# Swapping side chains on a nanobody against a Shewanella phosphatase

The nanobody covered a mostly helical patch on a Shewanella protein tyrosine phosphatase, where charged and hydrophobic side chains sat close together. Nothing here was measured: the structures were computed, and every binding outcome was inferred from them.

Target: MKKRILFLCVGNSARSQLAEALLKHQAQDLFEVFSAGTEPEPIDERTLYVLQKNNLDTSELRSKSVNEFSGQSFDFVISLCEKSTQECQSFPLADKIIAWDYPDPRIESGTRGFEQTFRELNERIKMFVLVQSKDLND

Starting nanobody: EVQLVESGGGLVQAGGSLGLSCSASGLTVSTSSTGWYRQAPGKQREFVARIFSDGIIVYADTVKGRFTISRDNAKNTVYLQMNSLKPEDTAVYYCSSADPSGRDYWGQGTLVTVSS

Modelled complex:
Amino acid sequence: MKKRILFLCVGNSARSQLAEALLKHQAQDLFEVFSAGTEPEPIDERTLYVLQKNNLDTSELRSKSVNEFSGQSFDFVISLCEKSTQECQSFPLADKIIAWDYPDPRIESGTRGFEQTFRELNERIKMFVLVQSKDLND
Amino acid sequence: EVQLVESGGGLVQAGGSLGLSCSASGLTVSTSSTGWYRQAPGKQREFVARIFSDGIIVYADTVKGRFTISRDNAKNTVYLQMNSLKPEDTAVYYCSSADPSGRDYWGQGTLVTVSS
């Protein structure tokens, strides 16, 4: 059974899109992976840039409201910013709610913040996959 | 002084093609990130396409497969080839460039009208 993972941030334009793409890339066989925003905005072109630079698929990315997932259950809801962490405390159908707070990469000009966020999320997601794979095999 | 000058806008029938140019002075397109944005009347400005300094190209979903961005470093110019145009593509098209320090520059825009 694939575990259901929802990555959440405010805009669903940067951090949560990077996280969704990374977890799909690393472990799509283990997880059904989703992302959403509490105040969805168009996907930032720098999100597309950093994913394409790292040979990750961008063809199905879509900015989504958390309301599209109303009534659905998740094994994990992972919040990527402080504001969405506060809002996801009230998400009623999550087995576990986890905060992986990251600065908004859009504040910094250019692509550097996005590239750093990508690298940090990539490492954190690797550890998450390792832990969850160990649990599944046990 | 940085200047970005768009050209090539005009009236075209749906299904037609149009090529836009963005000539830059005061910055070098080969070391900059340059792209196109558009704004239809009453709507927010939206991203269309961008070519980054390292040559990576990104497109908005609404134009992917129909529009092509390219760069001519010798002419210090960025192009947007628009094919299979739709009435929904009607907008003022703006060239925007960000130098390595991240400062954004904008052109005055060129109007593209796609008639049905």

Numbering ran sequentially along each chain. The target's Glu45 met the binder's framework residues Tyr37 and Phe47, along with Arg50 of CDR2. More of CDR2 covered the target's Leu48, Tyr49, Gln52 and Lys53. Every swap below was made in the binder, on the running best.

## 1. Ile56→Phe

Ile56, in CDR2, lay against the target's Tyr49 and Lys53. Predicted affinity rose with phenylalanine, and this variant became the running best.

The ring kept both contacts and reached Gln52, probably because its broad face covered more of the helix. The binder's Asp54 also gained a salt bridge to Lys53, while its Ile57 lost a backbone hydrogen bond to Gln52.

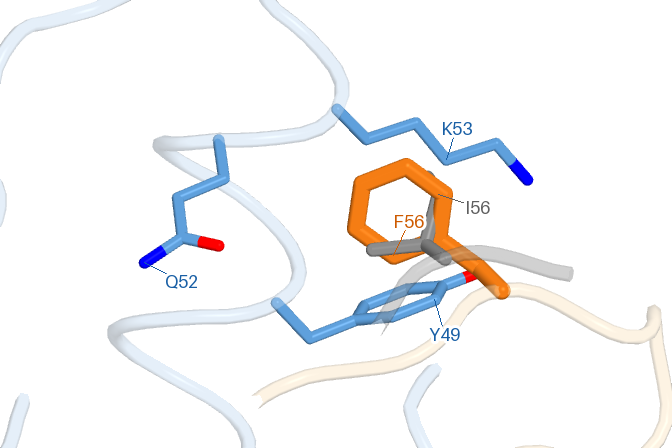
Ile56→Phe beside Tyr49, Gln52 and Lys53, with the old side chain gray, the new one orange and target residues blue. Here and below, any dashes link polar atoms that lie close in one sampled model; the text counts only contacts that most of the models share.

## 2. Arg50→Gly and Phe52→His

In CDR2, Arg50 formed a salt bridge with the target's Glu45, and Phe52 touched Glu45, Arg46, Tyr49 and Thr111. Predicted affinity held about level, so the running best stayed.

Gly50 made no lasting contact, and the binder's Tyr37 lost Glu45. However, His52 hydrogen-bonded to Glu45 and still touched Tyr49, while the binder's Tyr59 and Asp61 gained hydrogen bonds to the target's Gln52 and Thr58. These may have offset the losses.

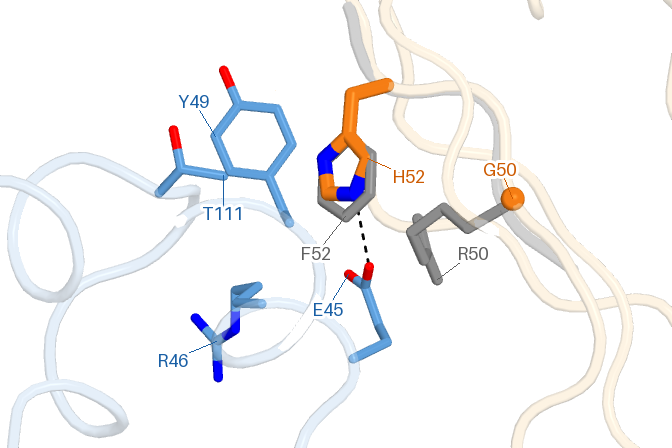
Arg50→Gly and Phe52→His with target Glu45, Arg46, Tyr49 and Thr111.

## 3. Asp54→Ile and Ile57→Asn

Asp54, in CDR2, hydrogen-bonded to the target's Tyr49, rested against it and paired with Lys53. Ile57 only grazed Gln52. Predicted affinity fell sharply, and the variant was dropped.

No reliable binding geometry emerged. Isoleucine could supply neither of aspartate's polar interactions, a plausible cause, although Asn57 may have contributed.

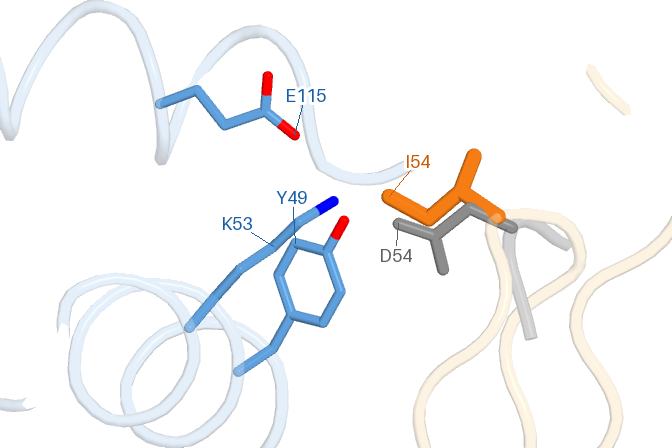
Asp54→Ile, laid onto the earlier design's pose, with target Tyr49, Lys53 and Glu115.

## 4. Pro100→Glu

Pro100, in CDR3, had no consistent contact with the target. This swap raised predicted affinity and was carried forward.

Glu100 made no lasting contact either, but the backbone of neighboring Ser101 gained a hydrogen bond to the target's Ser109. Removing proline's constraint may have let CDR3 settle against that loop.

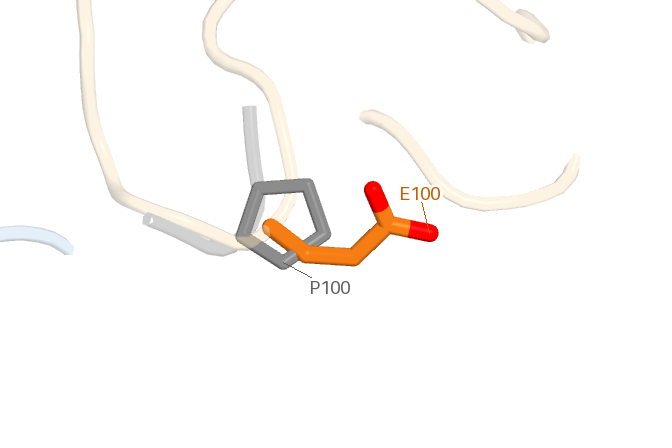
Pro100→Glu, with no target residue near enough to be drawn.

## 5. Arg50→Lys and Phe52→Met

Arg50 paired with the target's Glu45, while Phe52 spanned Glu45, Arg46, Tyr49 and Thr111. Predicted affinity fell, leaving the running best unchanged.

Lys50 preserved the salt bridge, but Met52 touched only Tyr49, and the Ser101 bond to the target's Ser109 disappeared. The Tyr59 and Asp61 bonds of variant 2 returned. Unlike histidine there, methionine offered Glu45 no hydrogen bond, which may explain the difference, though neither swap was isolated.

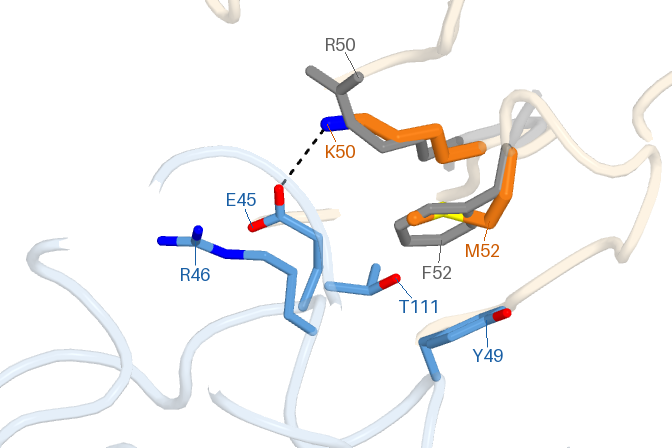
Arg50→Lys and Phe52→Met with target Glu45, Arg46, Tyr49 and Thr111.

## 6. Ala98→Thr and Arg103→Pro

Neither of these CDR3 residues had engaged the target consistently. Together the swaps brought a rise in predicted affinity, and both joined the running best.

Thr98 and Pro103 merely brushed the target's Ser109. The binder's Glu100, however, now lay against Gly110 and hydrogen-bonded to the backbone of Thr111, and Gly102 took over from Ser101 in bonding to Ser109. The pair probably helped by shaping CDR3.

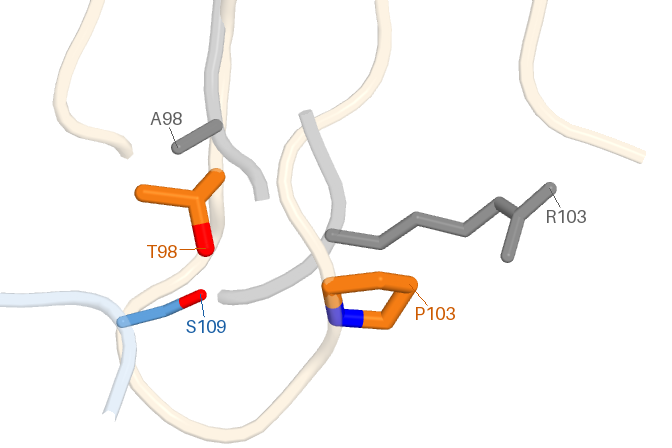
Ala98→Thr and Arg103→Pro near target Ser109.

## 7. Glu100→Tyr

Glu100 touched the target's Gly110 and bonded to the Thr111 backbone. With tyrosine, predicted affinity fell steeply, and the swap was discarded.

The model could no longer place the binder with confidence. A carboxylate suits an exposed backbone NH, whereas a bulky ring probably fitted this loop poorly. Since the earlier proline had allowed docking without that bond, its loss was probably only part of the cause.

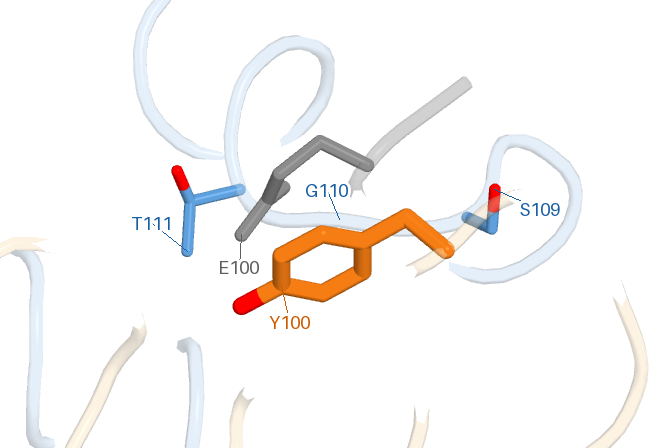
Glu100→Tyr with target Ser109, Gly110 and Thr111.

## 8. Val58→Gly and Glu100→Phe

Val58, in CDR2, sat against the target's Leu48 and Tyr49, and Glu100 held Gly110 and Thr111. A large fall in predicted affinity ruled this variant out.

Its placement was uncertain. Glycine removed a hydrophobic side chain, and phenylalanine resembled the tyrosine just tried, so either swap could have been responsible.

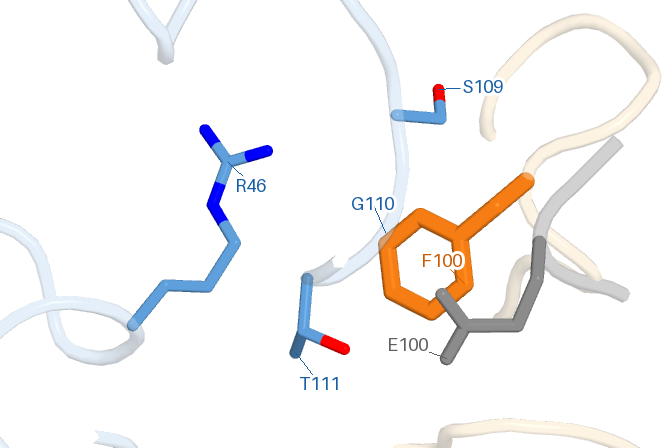
Glu100→Phe, laid onto the earlier design's pose, with target Arg46, Ser109, Gly110 and Thr111.

## 9. Phe56→Met and Gly102→Tyr

Phe56 covered the target's Tyr49, Gln52 and Lys53, while the Gly102 backbone bonded to Ser109. Predicted affinity fell, and neither swap was kept.

Both new residues retained those interactions, so the contacts did not explain the result. Flexible methionine may have fitted less snugly than a ring, or tyrosine may have strained CDR3.

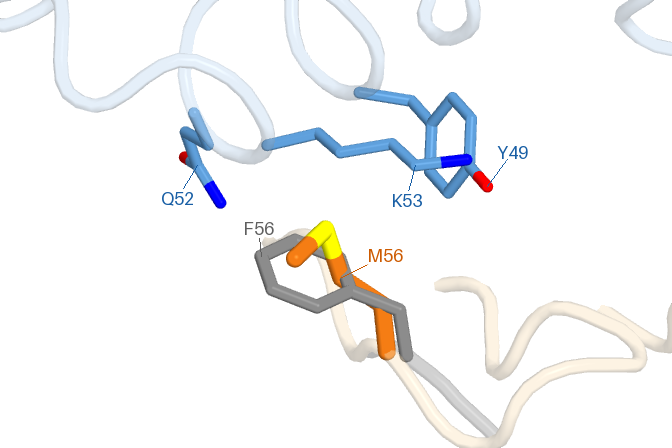
Phe56→Met with target Tyr49, Gln52 and Lys53.

## 10. Gly102→Asn

Gly102 reached the target's Ser109 through its backbone. Asparagine left predicted affinity essentially unchanged, and glycine stayed in the running best.

Asn102 made the same bond, which required no particular side chain. Glu100 lost its bond to the target's Thr111 at no evident cost, again suggesting that this bond was not decisive.

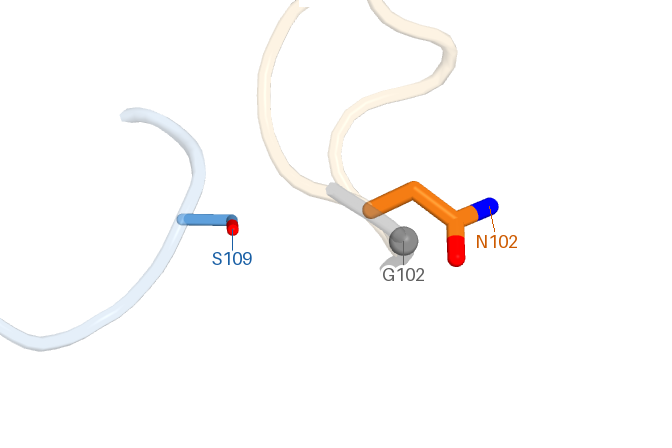
Gly102→Asn beside target Ser109.

## 11. Arg50→Pro and Phe52→Tyr

Arg50 supplied the salt bridge to the target's Glu45, and Phe52 contacted Glu45, Arg46, Tyr49 and Thr111. Predicted affinity fell a long way, so the running best stood.

No dependable complex was modelled. Variant 2 had managed without the salt bridge, so proline distorting the strand or tyrosine's hydroxyl crowding the interface seemed likelier causes.

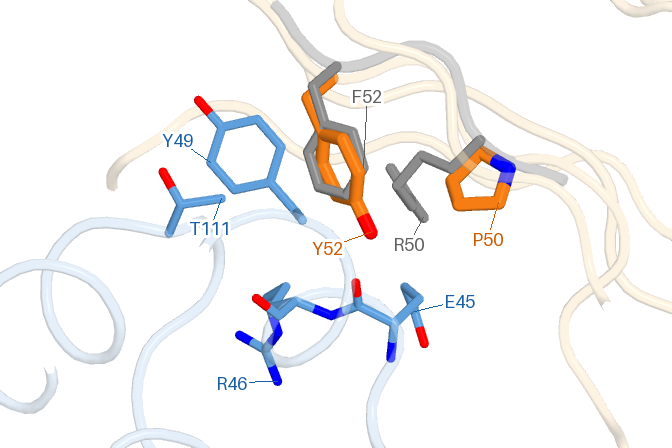
Arg50→Pro and Phe52→Tyr, laid onto the earlier design's pose, with target Glu45, Arg46, Tyr49 and Thr111.

## 12. Asp54→Glu and Glu100→Met

Asp54 engaged the target's Tyr49 and Lys53, and Glu100 engaged Gly110 and Thr111. The variant was set aside after a steep fall in predicted affinity.

The binder found no convincing position. Glu54 kept the charge but may have been too long, while Met100 gave up a carboxylate. Their effects could not be separated.

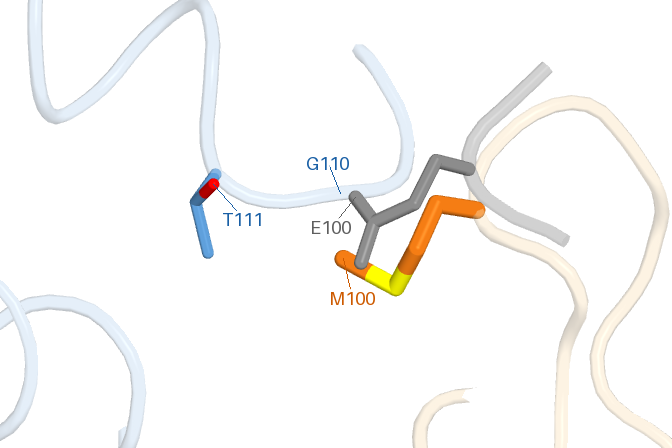
Glu100→Met with target Gly110 and Thr111.

## 13. Arg50→His and Thr98→Tyr

Arg50 paired with the target's Glu45, whereas Thr98 only skimmed Ser109. Predicted affinity fell heavily, and both swaps were dropped.

The binder shifted on the target. His50 lay against Tyr49 with no salt bridge, and Tyr98 touched Glu45 and Leu48, while the binder's Tyr37 lost its packing against Glu45. The large ring at 98 may have pushed the interface out of register, though His50 could have shared the blame.

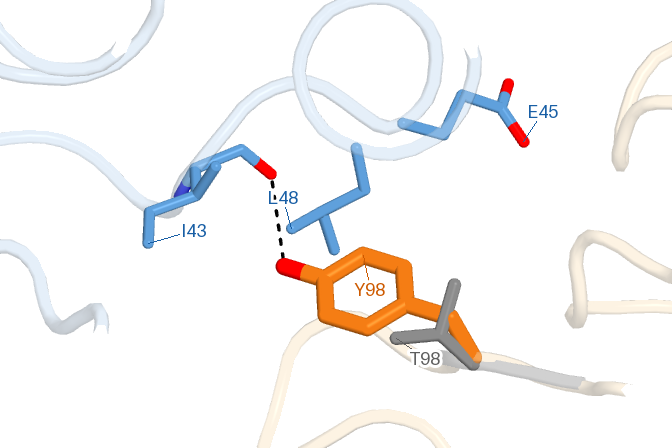
Thr98→Tyr, with the old binder laid onto the new pose, near target Ile43, Glu45 and Leu48.

## 14. Asp54→Ser and Asp104→Ser

Asp54 bonded to the target's Tyr49 and Lys53, while Asp104 in CDR3 made only glancing contact with Ser109. Here predicted affinity fell sharply, and the running best was retained.

The docking became unreliable. Serine could hydrogen-bond but could not form a salt bridge with Lys53, making position 54 the likelier suspect, although an effect on CDR3 remained possible.

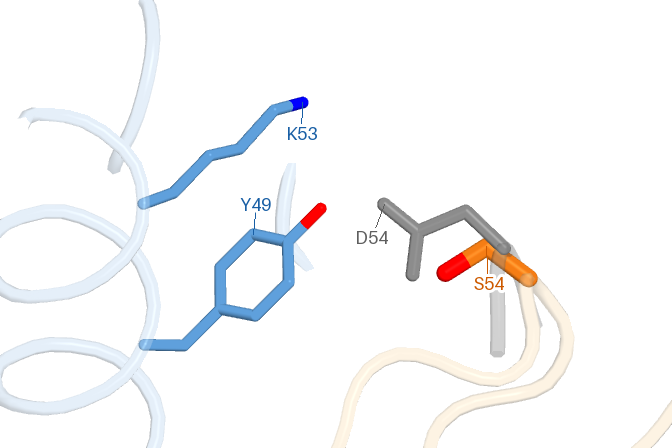
Asp54→Ser with target Tyr49 and Lys53.

## 15. Phe56→His

Phe56 rested across the target's Tyr49, Gln52 and Lys53. Histidine caused a large fall in predicted affinity and was not kept.

His56 still touched Tyr49 and Lys53 and even hydrogen-bonded to Gln52. That bond apparently could not make up for a smaller, more polar ring, suggesting that this site rewarded broad hydrophobic coverage.

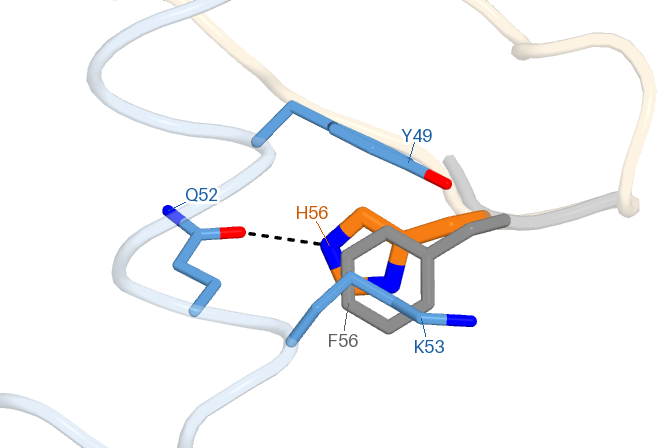
Phe56→His with target Tyr49, Gln52 and Lys53.

## 16. Arg50→Pro and Asp54→Tyr

Arg50 and Asp54 formed salt bridges with the target's Glu45 and Lys53, respectively, and Asp54 also bonded to Tyr49. Predicted affinity fell far below that of the running best, which stayed in place.

No trustworthy arrangement was found. Both salt bridges were removed at once, and proline may also have disturbed the strand.

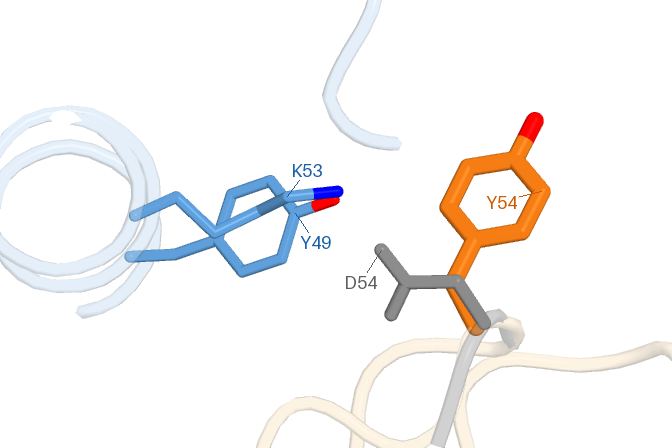
Asp54→Tyr, laid onto the earlier design's pose, with target Tyr49 and Lys53.

## What the predictions favored

The overall best was variant 6, carrying Ile56→Phe, Ala98→Thr, Pro100→Glu and Arg103→Pro. Its predicted affinity was far above that of the start, and its interface was modelled with confidence.

Final nanobody: EVQLVESGGGLVQAGGSLGLSCSASGLTVSTSSTGWYRQAPGKQREFVARIFSDGFIVYADTVKGRFTISRDNAKNTVYLQMNSLKPEDTAVYYCSSTDESGPDYWGQGTLVTVSS

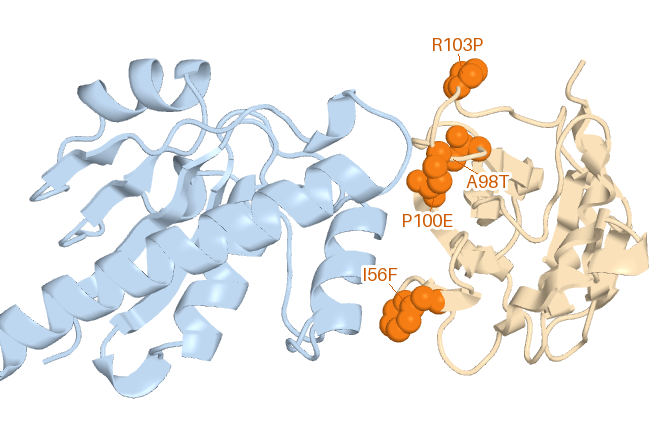
The final complex, with the target pale blue, the binder pale orange and side chains that differ from the start as orange spheres.

On the target's helix, the predictions favored hydrophobic cover around Tyr49 from the binder's Phe52, Phe56 and Val58, with phenylalanine the best residue tried at 56. They also favored a short acid at 54 to meet Tyr49 and Lys53, although Asp54 was never swapped alone. The target's Glu45 was held by the binder's Tyr37, Phe47 and Arg50, but Gly50 with His52 served about equally well.

At the target's Ser109 to Thr111, the predictions favored a CDR3 with Glu100, the Thr98 and Pro103 pair, and a backbone hydrogen bond from glycine or asparagine at 102.

The clearest things to avoid were histidine at 56 and tyrosine at 100, each costly alone. Proline at 50, tyrosine at 98, glycine at 58 and any replacement for Asp54 also warranted caution, though these were tested only alongside other swaps.